# A minibinder for 7,8-dihydroneopterin aldolase

An arginine on a strand of 7,8-dihydroneopterin aldolase, our target, is the landmark of this site: a stretch of the starting binder's second helix lies against it. Nearby, a target helix presents lysines, an isoleucine and acidic side chains. All structures and binding outcomes here are computed, and none is measured.

Target sequence: MNFNLATIKIKNLRLRTYIGINEDEIKNKQDVVVNVKIDYDAEKATNTDDMSDALNYKTITKAIIKLVEDNRFSLLEKLTADVLSIAAEHSSVRYAEVEVDKPHALRFSDSVSLTLSCNKTG

Starting binder, 80 residues: GLPDVDAMDFDELDDFIRRYIRRLRDDDDAFEALYERRQEVLKEVFPTTDPAERYEIYRDFARVVLELALEEEEEEEEEQ

1. R25M changes binder Arg25, on helix 1, which only grazes target Lys66. In its presence, predicted binding appears enhanced, and this becomes the running best. Met25 lies against target Ile65 and makes a backbone hydrogen bond with Lys62, although binder Glu32 loses its salt bridge to that lysine. A neutral, greasy chain probably suits this lysine-rich helix better than another positive charge.

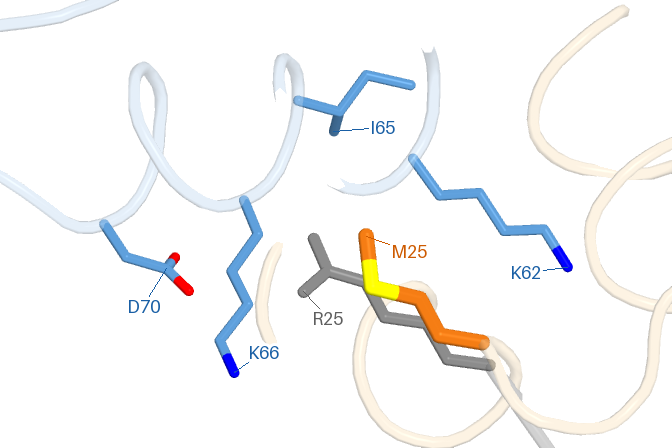
R25M, with the old side chain gray, the new one orange, and target Lys62, Ile65, Lys66 and Asp70 blue. Here and below, any dashes link polar atoms that lie close in one sampled model; the text goes by what most predictions agree on, which may be fewer bonds.

2. D14S/Y35R/F46M changes binder Asp14, paired with target Lys29; Tyr35, touching target Ile65 and Glu69; and Phe46, spread across target Arg14, Arg16, Asp31, Val32 and Val33. The predicted verdict is a large setback. Ser14 loses the salt bridge, Arg35 loses the hydrogen bond to Glu69, and Met46 covers less of the strands. Any of these could contribute.

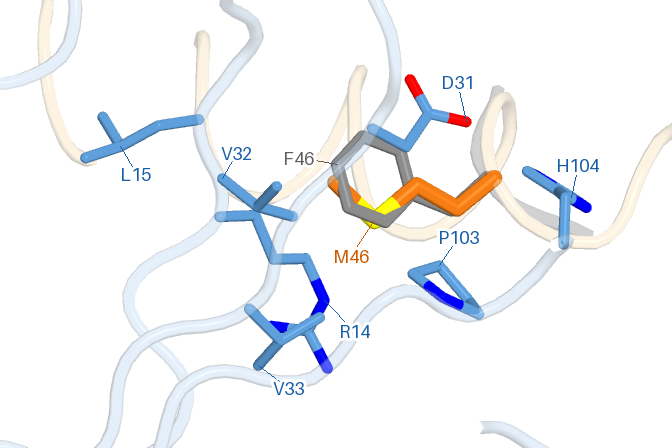
F46M beside target Arg14, Asp31, Val33 and His104.

3. In F10Y/R22K/Q39I, the binder gives up Phe10, resting on target Arg16; Arg22, paired with target Asp70; and Gln39, hydrogen-bonded to the backbone of target Arg14. Checked in silico, it looks like a severe downgrade. The binder cannot be placed reliably, so there are no contacts to explain why.

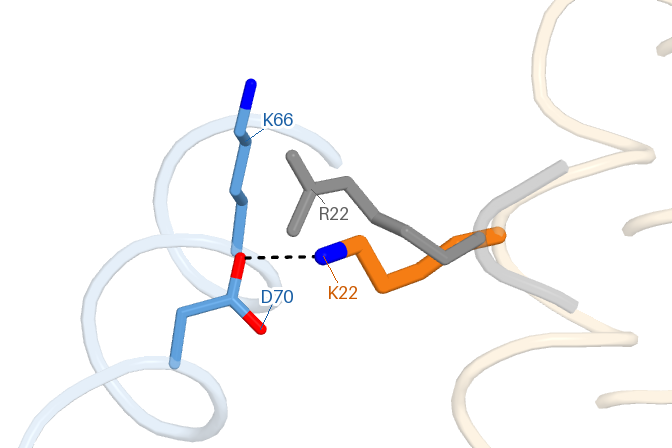
R22K with target Lys66 and Asp70.

4. D11V replaces binder Asp11, on helix 1, which brushes target Lys27 and Asn28. Predicted binding strength seems level with the running best, which stays. Val11 finds no lasting partner, and the aspartate was presumably contributing little.

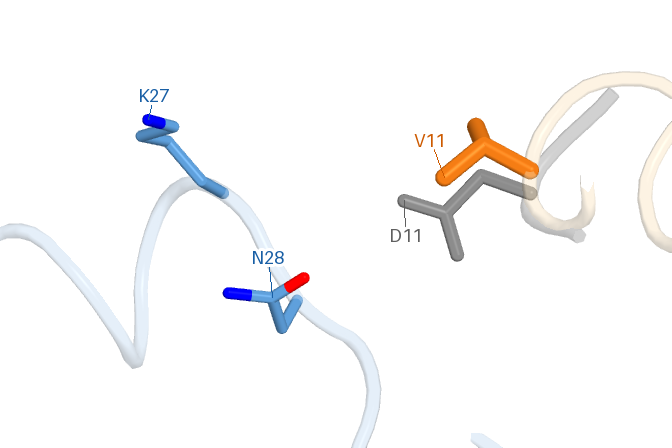
D11V near target Lys27 and Asn28.

5. M25V/Y35W/F46H changes binder Met25 and Tyr35, both against target Ile65, and Phe46, on the target's strands. With these present, modelled binding appears greatly diminished. Trp35 reaches target Leu13 and Leu15, but Val25 and His46 make only glancing contact. Lost packing at those positions may outweigh anything the tryptophan offers.

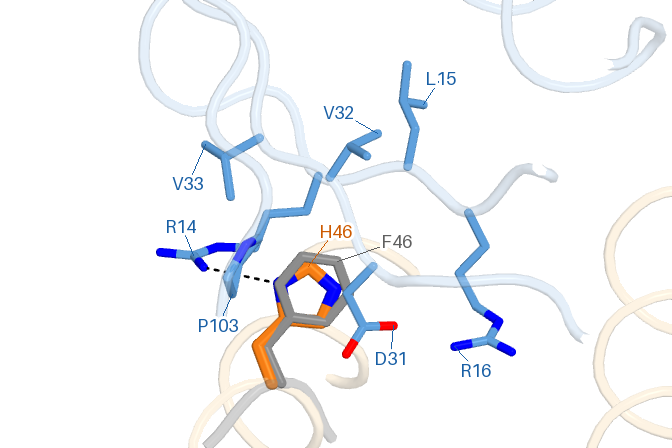
F46H among target Arg14, Arg16, Asp31 and Val33.

6. D11E/E32W changes the binder's lightly engaged Asp11 and, on helix 2, Glu32, which pairs with target Lys58. In sum, the prediction is an improvement, and both changes are carried forward. Glu11 forms a salt bridge with target Arg16 and a hydrogen bond to the backbone of Lys29, while Trp32 covers target Lys58, Thr61, Lys62 and Ile65. Longer reach and broader burial are both plausible reasons, and this step cannot separate them.

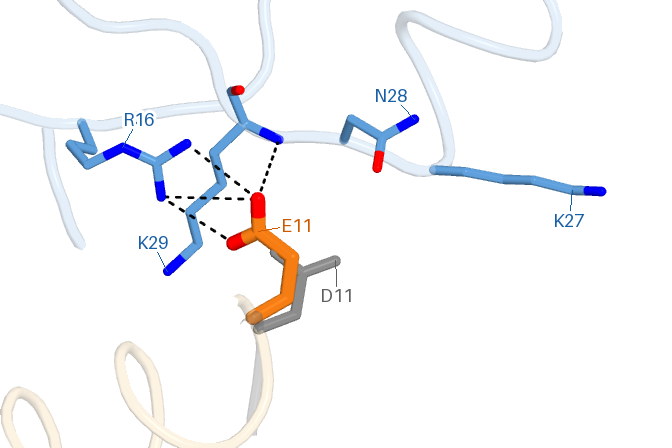
D11E with target Arg16, Lys27, Asn28 and Lys29.

7. R18Q/Q39R/R54P replaces binder Arg18 and Arg54, paired with target Asp70 and Asp31 respectively, and Gln39, against target Arg14. In silico, this looks like a major downgrade. No trustworthy arrangement of the complex emerges. Lost salt bridges, an arginine facing an arginine, and a proline in helix 3 are all suspects.

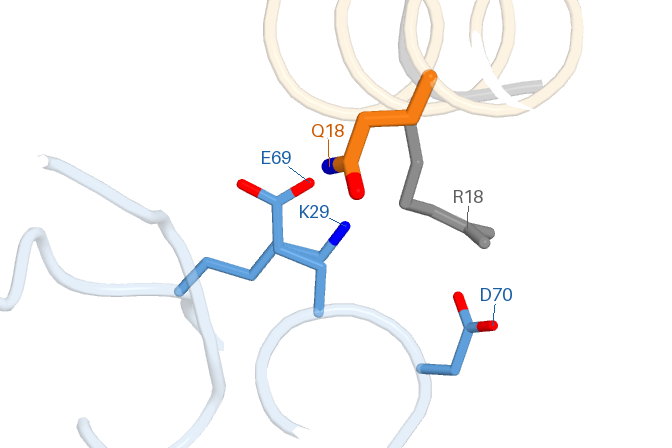
R18Q with target Lys29, Glu69 and Asp70.

8. D15E lengthens binder Asp15, a helix 1 partner of target Lys29. Computed binding strength seems about equal to that of the running best, so Asp15 stays. Glu15 makes the same salt bridge, which suggests that either acid can serve here.

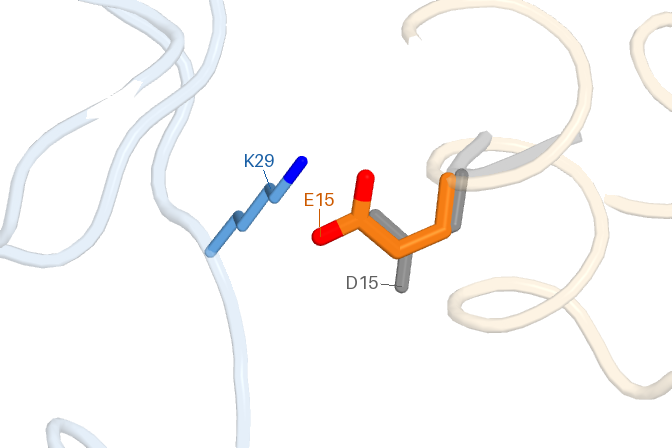
D15E facing target Lys29.

9. E11D/F31W/K43R changes binder Glu11, engaged with target Arg16 and Lys29; Phe31, on target Lys62 and Ile65; and Lys43, on target Arg14. In their presence, predicted binding appears diminished. Asp11 keeps Arg16 but lets go of Lys29, Trp31 gains no new partner, and Arg43 brings its charge close to Arg14. Shorter reach and repulsion may both matter.

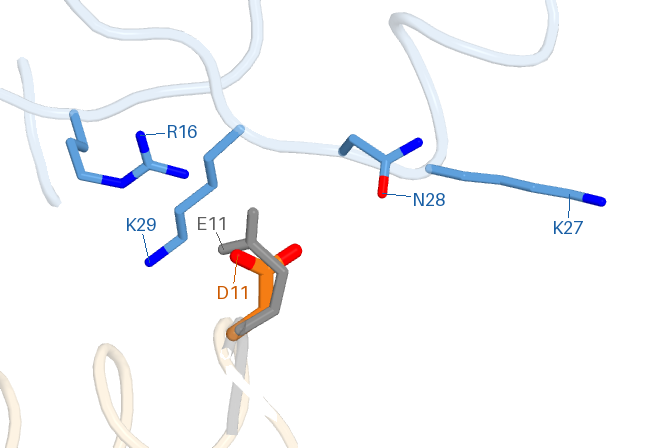
E11D beside target Arg16 and Lys29.

10. R18H/F46L/R54N replaces binder Arg18 and Arg54, the partners of target Asp70 and Asp31, along with Phe46 on the target's strands. The computed result amounts to a large setback. His18 hydrogen-bonds to target Glu69 and Asp70, but Leu46 hardly reaches target Arg14 and Asn54 holds nothing steadily. The grip on the strands seems to suffer most.

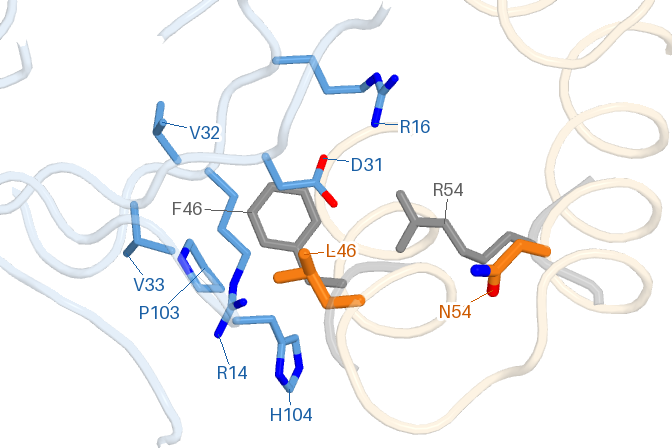
F46L/R54N with target Arg14, Arg16, Asp31 and Val33.

11. Q39W/F46K/R54D changes binder Gln39 and Phe46, both against target Arg14, and Arg54, paired with target Asp31. Checked computationally, it looks like a steep downgrade. The binder's placement is too uncertain to read contacts from, though a lysine near the target's arginines and an aspartate near its Asp31 could both be repelled.

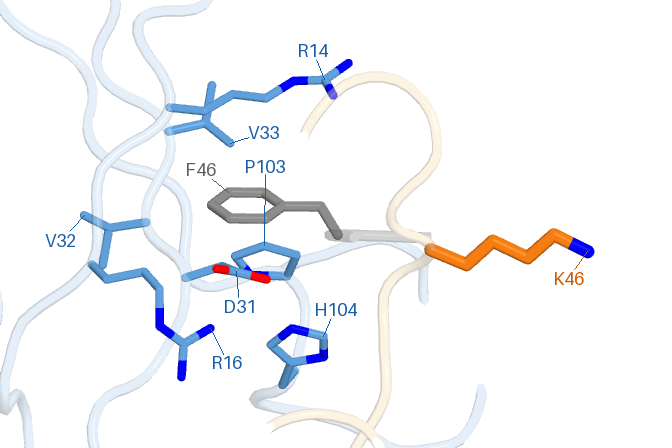
F46K among target Arg14, Arg16, Asp31 and His104.

12. D28W/K43Y puts aromatics on helix 2 in place of binder Asp28, paired with target Lys62, and Lys43, lying on target Arg14. Predicted binding strength seems far lower than for the running best. Trp28 leans on target Lys58 and Tyr43 stays on Arg14, but the salt bridge is gone, and binder Glu11 releases target Lys29. The new packing apparently fails to repay these losses.

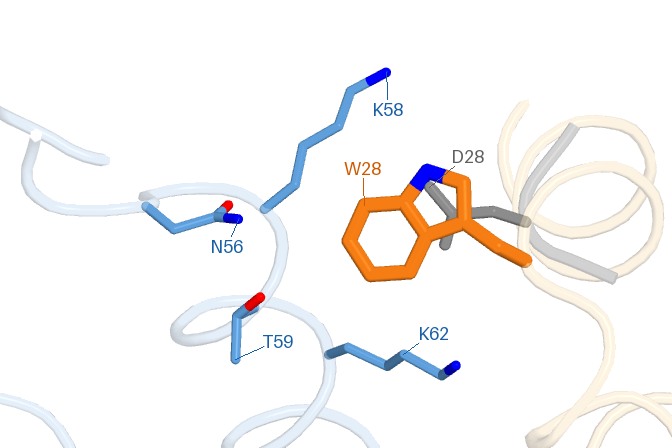
D28W with target Asn56, Lys58, Thr59 and Lys62.

13. E11D/R54I changes binder Glu11, which spans target Arg16 and Lys29, and Arg54, the partner of target Asp31. With this pair, modelled binding appears sharply diminished, and no dependable complex is found. E11D was also part of the milder loss in step 9, which casts suspicion on removing Arg54 without isolating it.

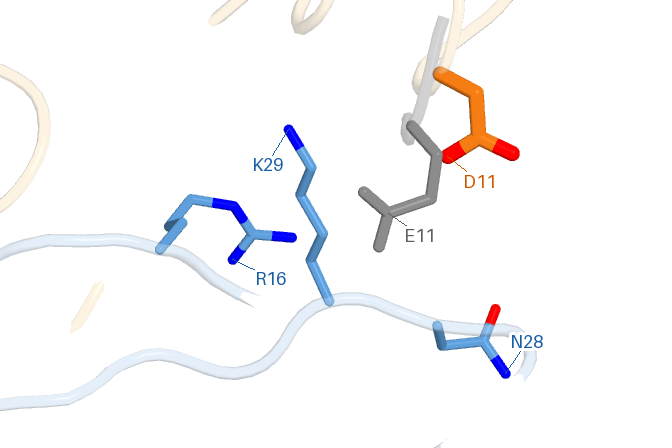
E11D near target Arg16, Asn28 and Lys29.

14. R18L changes only binder Arg18, which sits near target Lys29, rests on Glu69 and pairs with Asp70. The predicted verdict is a setback. Leu18 still touches Glu69, but the bridge to Asp70 goes, as does binder Arg22's bridge to Glu69. Pairing with the acid seems worth more than relief from the nearby lysine.

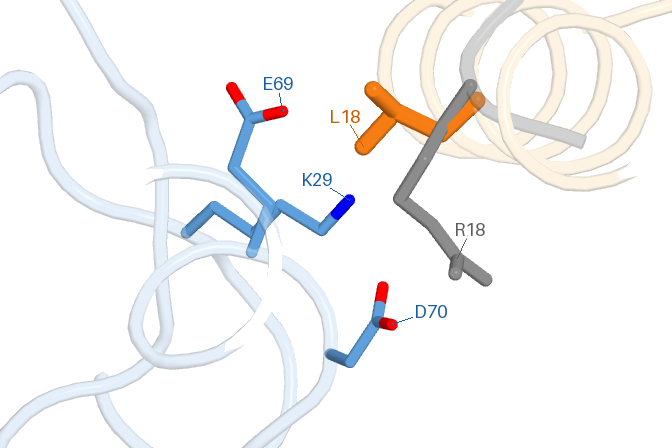
R18L with target Lys29, Glu69 and Asp70.

15. D28W now comes alone, again replacing the binder aspartate paired with target Lys62. In silico, it looks like a downgrade. Trp28 lies on target Lys58 and Lys62, while binder Glu11 and Arg22 lose target Lys29 and Glu69 respectively. Charge pairing probably serves better than bulk here, and the deeper fall in step 12 suggests that K43Y adds a cost of its own.

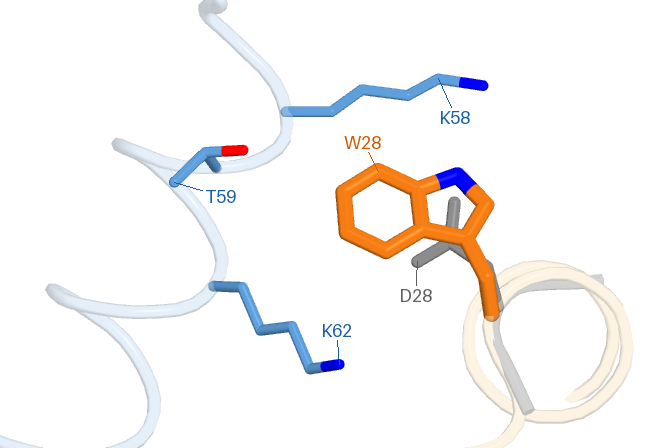
D28W beside target Lys58, Thr59 and Lys62.

16. D15Q/R18K/R22K changes binder Asp15, paired with target Lys29, and Arg18 and Arg22, which engage target Glu69 and Asp70. Expected binding strength seems lower than for the running best. Both lysines pair with Asp70, but Lys22 misses Glu69 and Gln15 only skims Lys29. The missing acid may matter, as may arginine's ability to span neighboring carboxylates.

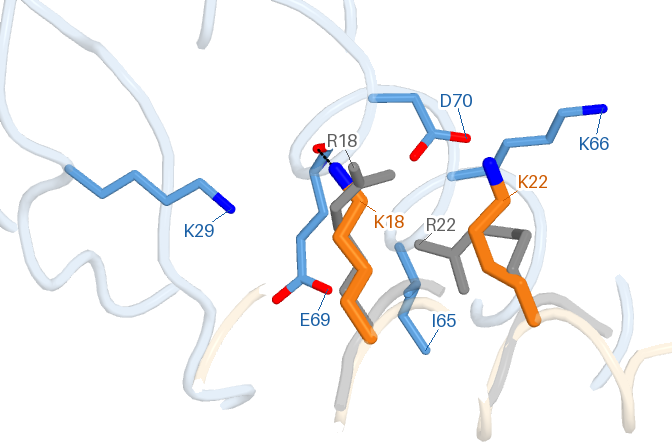
R18K/R22K with target Lys29, Lys66, Glu69 and Asp70.

17. D29P/Y35F/P47A changes binder Asp29 and Pro47, neither in stable contact with the target, and Tyr35, which touches target Ile65 and hydrogen-bonds to Glu69. In their presence, predicted binding appears enhanced, and all are kept. Phe35 settles against target Leu13, Leu15 and Ile65. Ala47 brushes target His104, and binder Thr49 now rests against it. Losing the hydroxyl may let the ring sit in a more hydrophobic spot, but the proline changes could also help by adjusting the ends of helix 2.

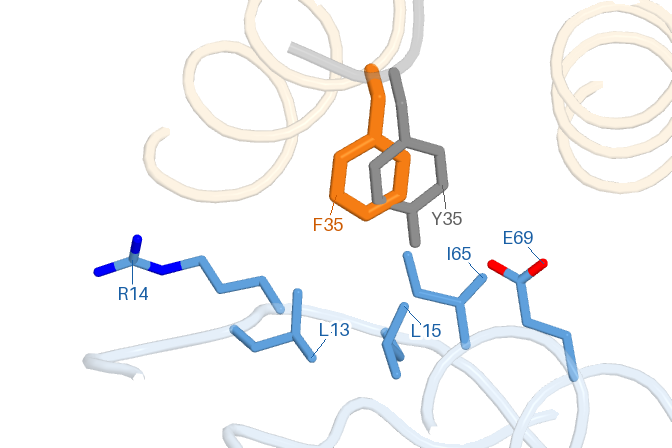
Y35F among target Leu13, Leu15, Ile65 and Glu69.

The best design overall comes from step 17 and carries D11E/R25M/D29P/E32W/Y35F/P47A. It is predicted to bind far better than the start, with a confidently modelled interface.

Final sequence: GLPDVDAMDFEELDDFIRRYIRRLMDDDPAFWALFERRQEVLKEVFATTDPAERYEIYRDFARVVLELALEEEEEEEEEQ

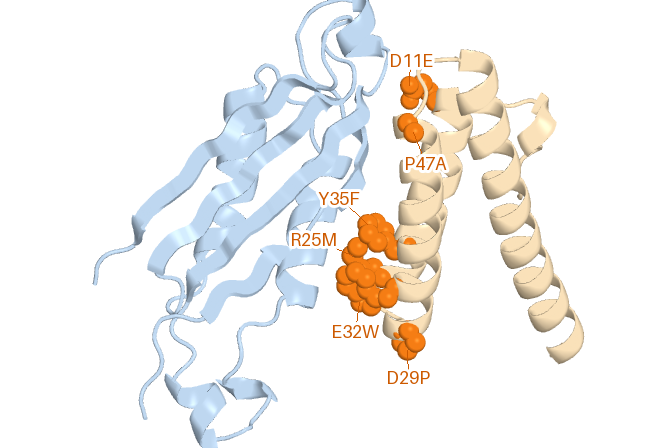
The whole final complex, with the target pale blue, the binder pale orange, and side chains that differ from the start as orange spheres.

On the target's strands, the predictions favor a phenylalanine at binder position 46, covering target Arg14, Arg16, Asp31 and Val33, supported by binder Gln39 on the backbone of Arg14 and binder Arg54 opposite Asp31. Every variant replacing one of these fares far worse, though always alongside other changes. Target Arg16 and Lys29 are best met by acids at binder positions 11, 14 and 15, with glutamate apparently preferred at 11 and either length accepted at 15.

Along the target's helix, the predictions favor hydrophobic packing flanked by matched charges. Binder Met25, Phe31 and Trp32 lie against the target's lysines, and Phe35 meets target Leu13, Leu15 and Ile65, although only the methionine's benefit is seen in isolation. Binder Asp28 pairs with target Lys62, and binder Arg18, Arg22 and Arg38 face the target's Glu69 and Asp70 patch. The predictions argue against trading the salt bridges at binder positions 18 and 28 for hydrophobic bulk and, less directly, against smaller or charged side chains at 46, or arginine or tyrosine at 43.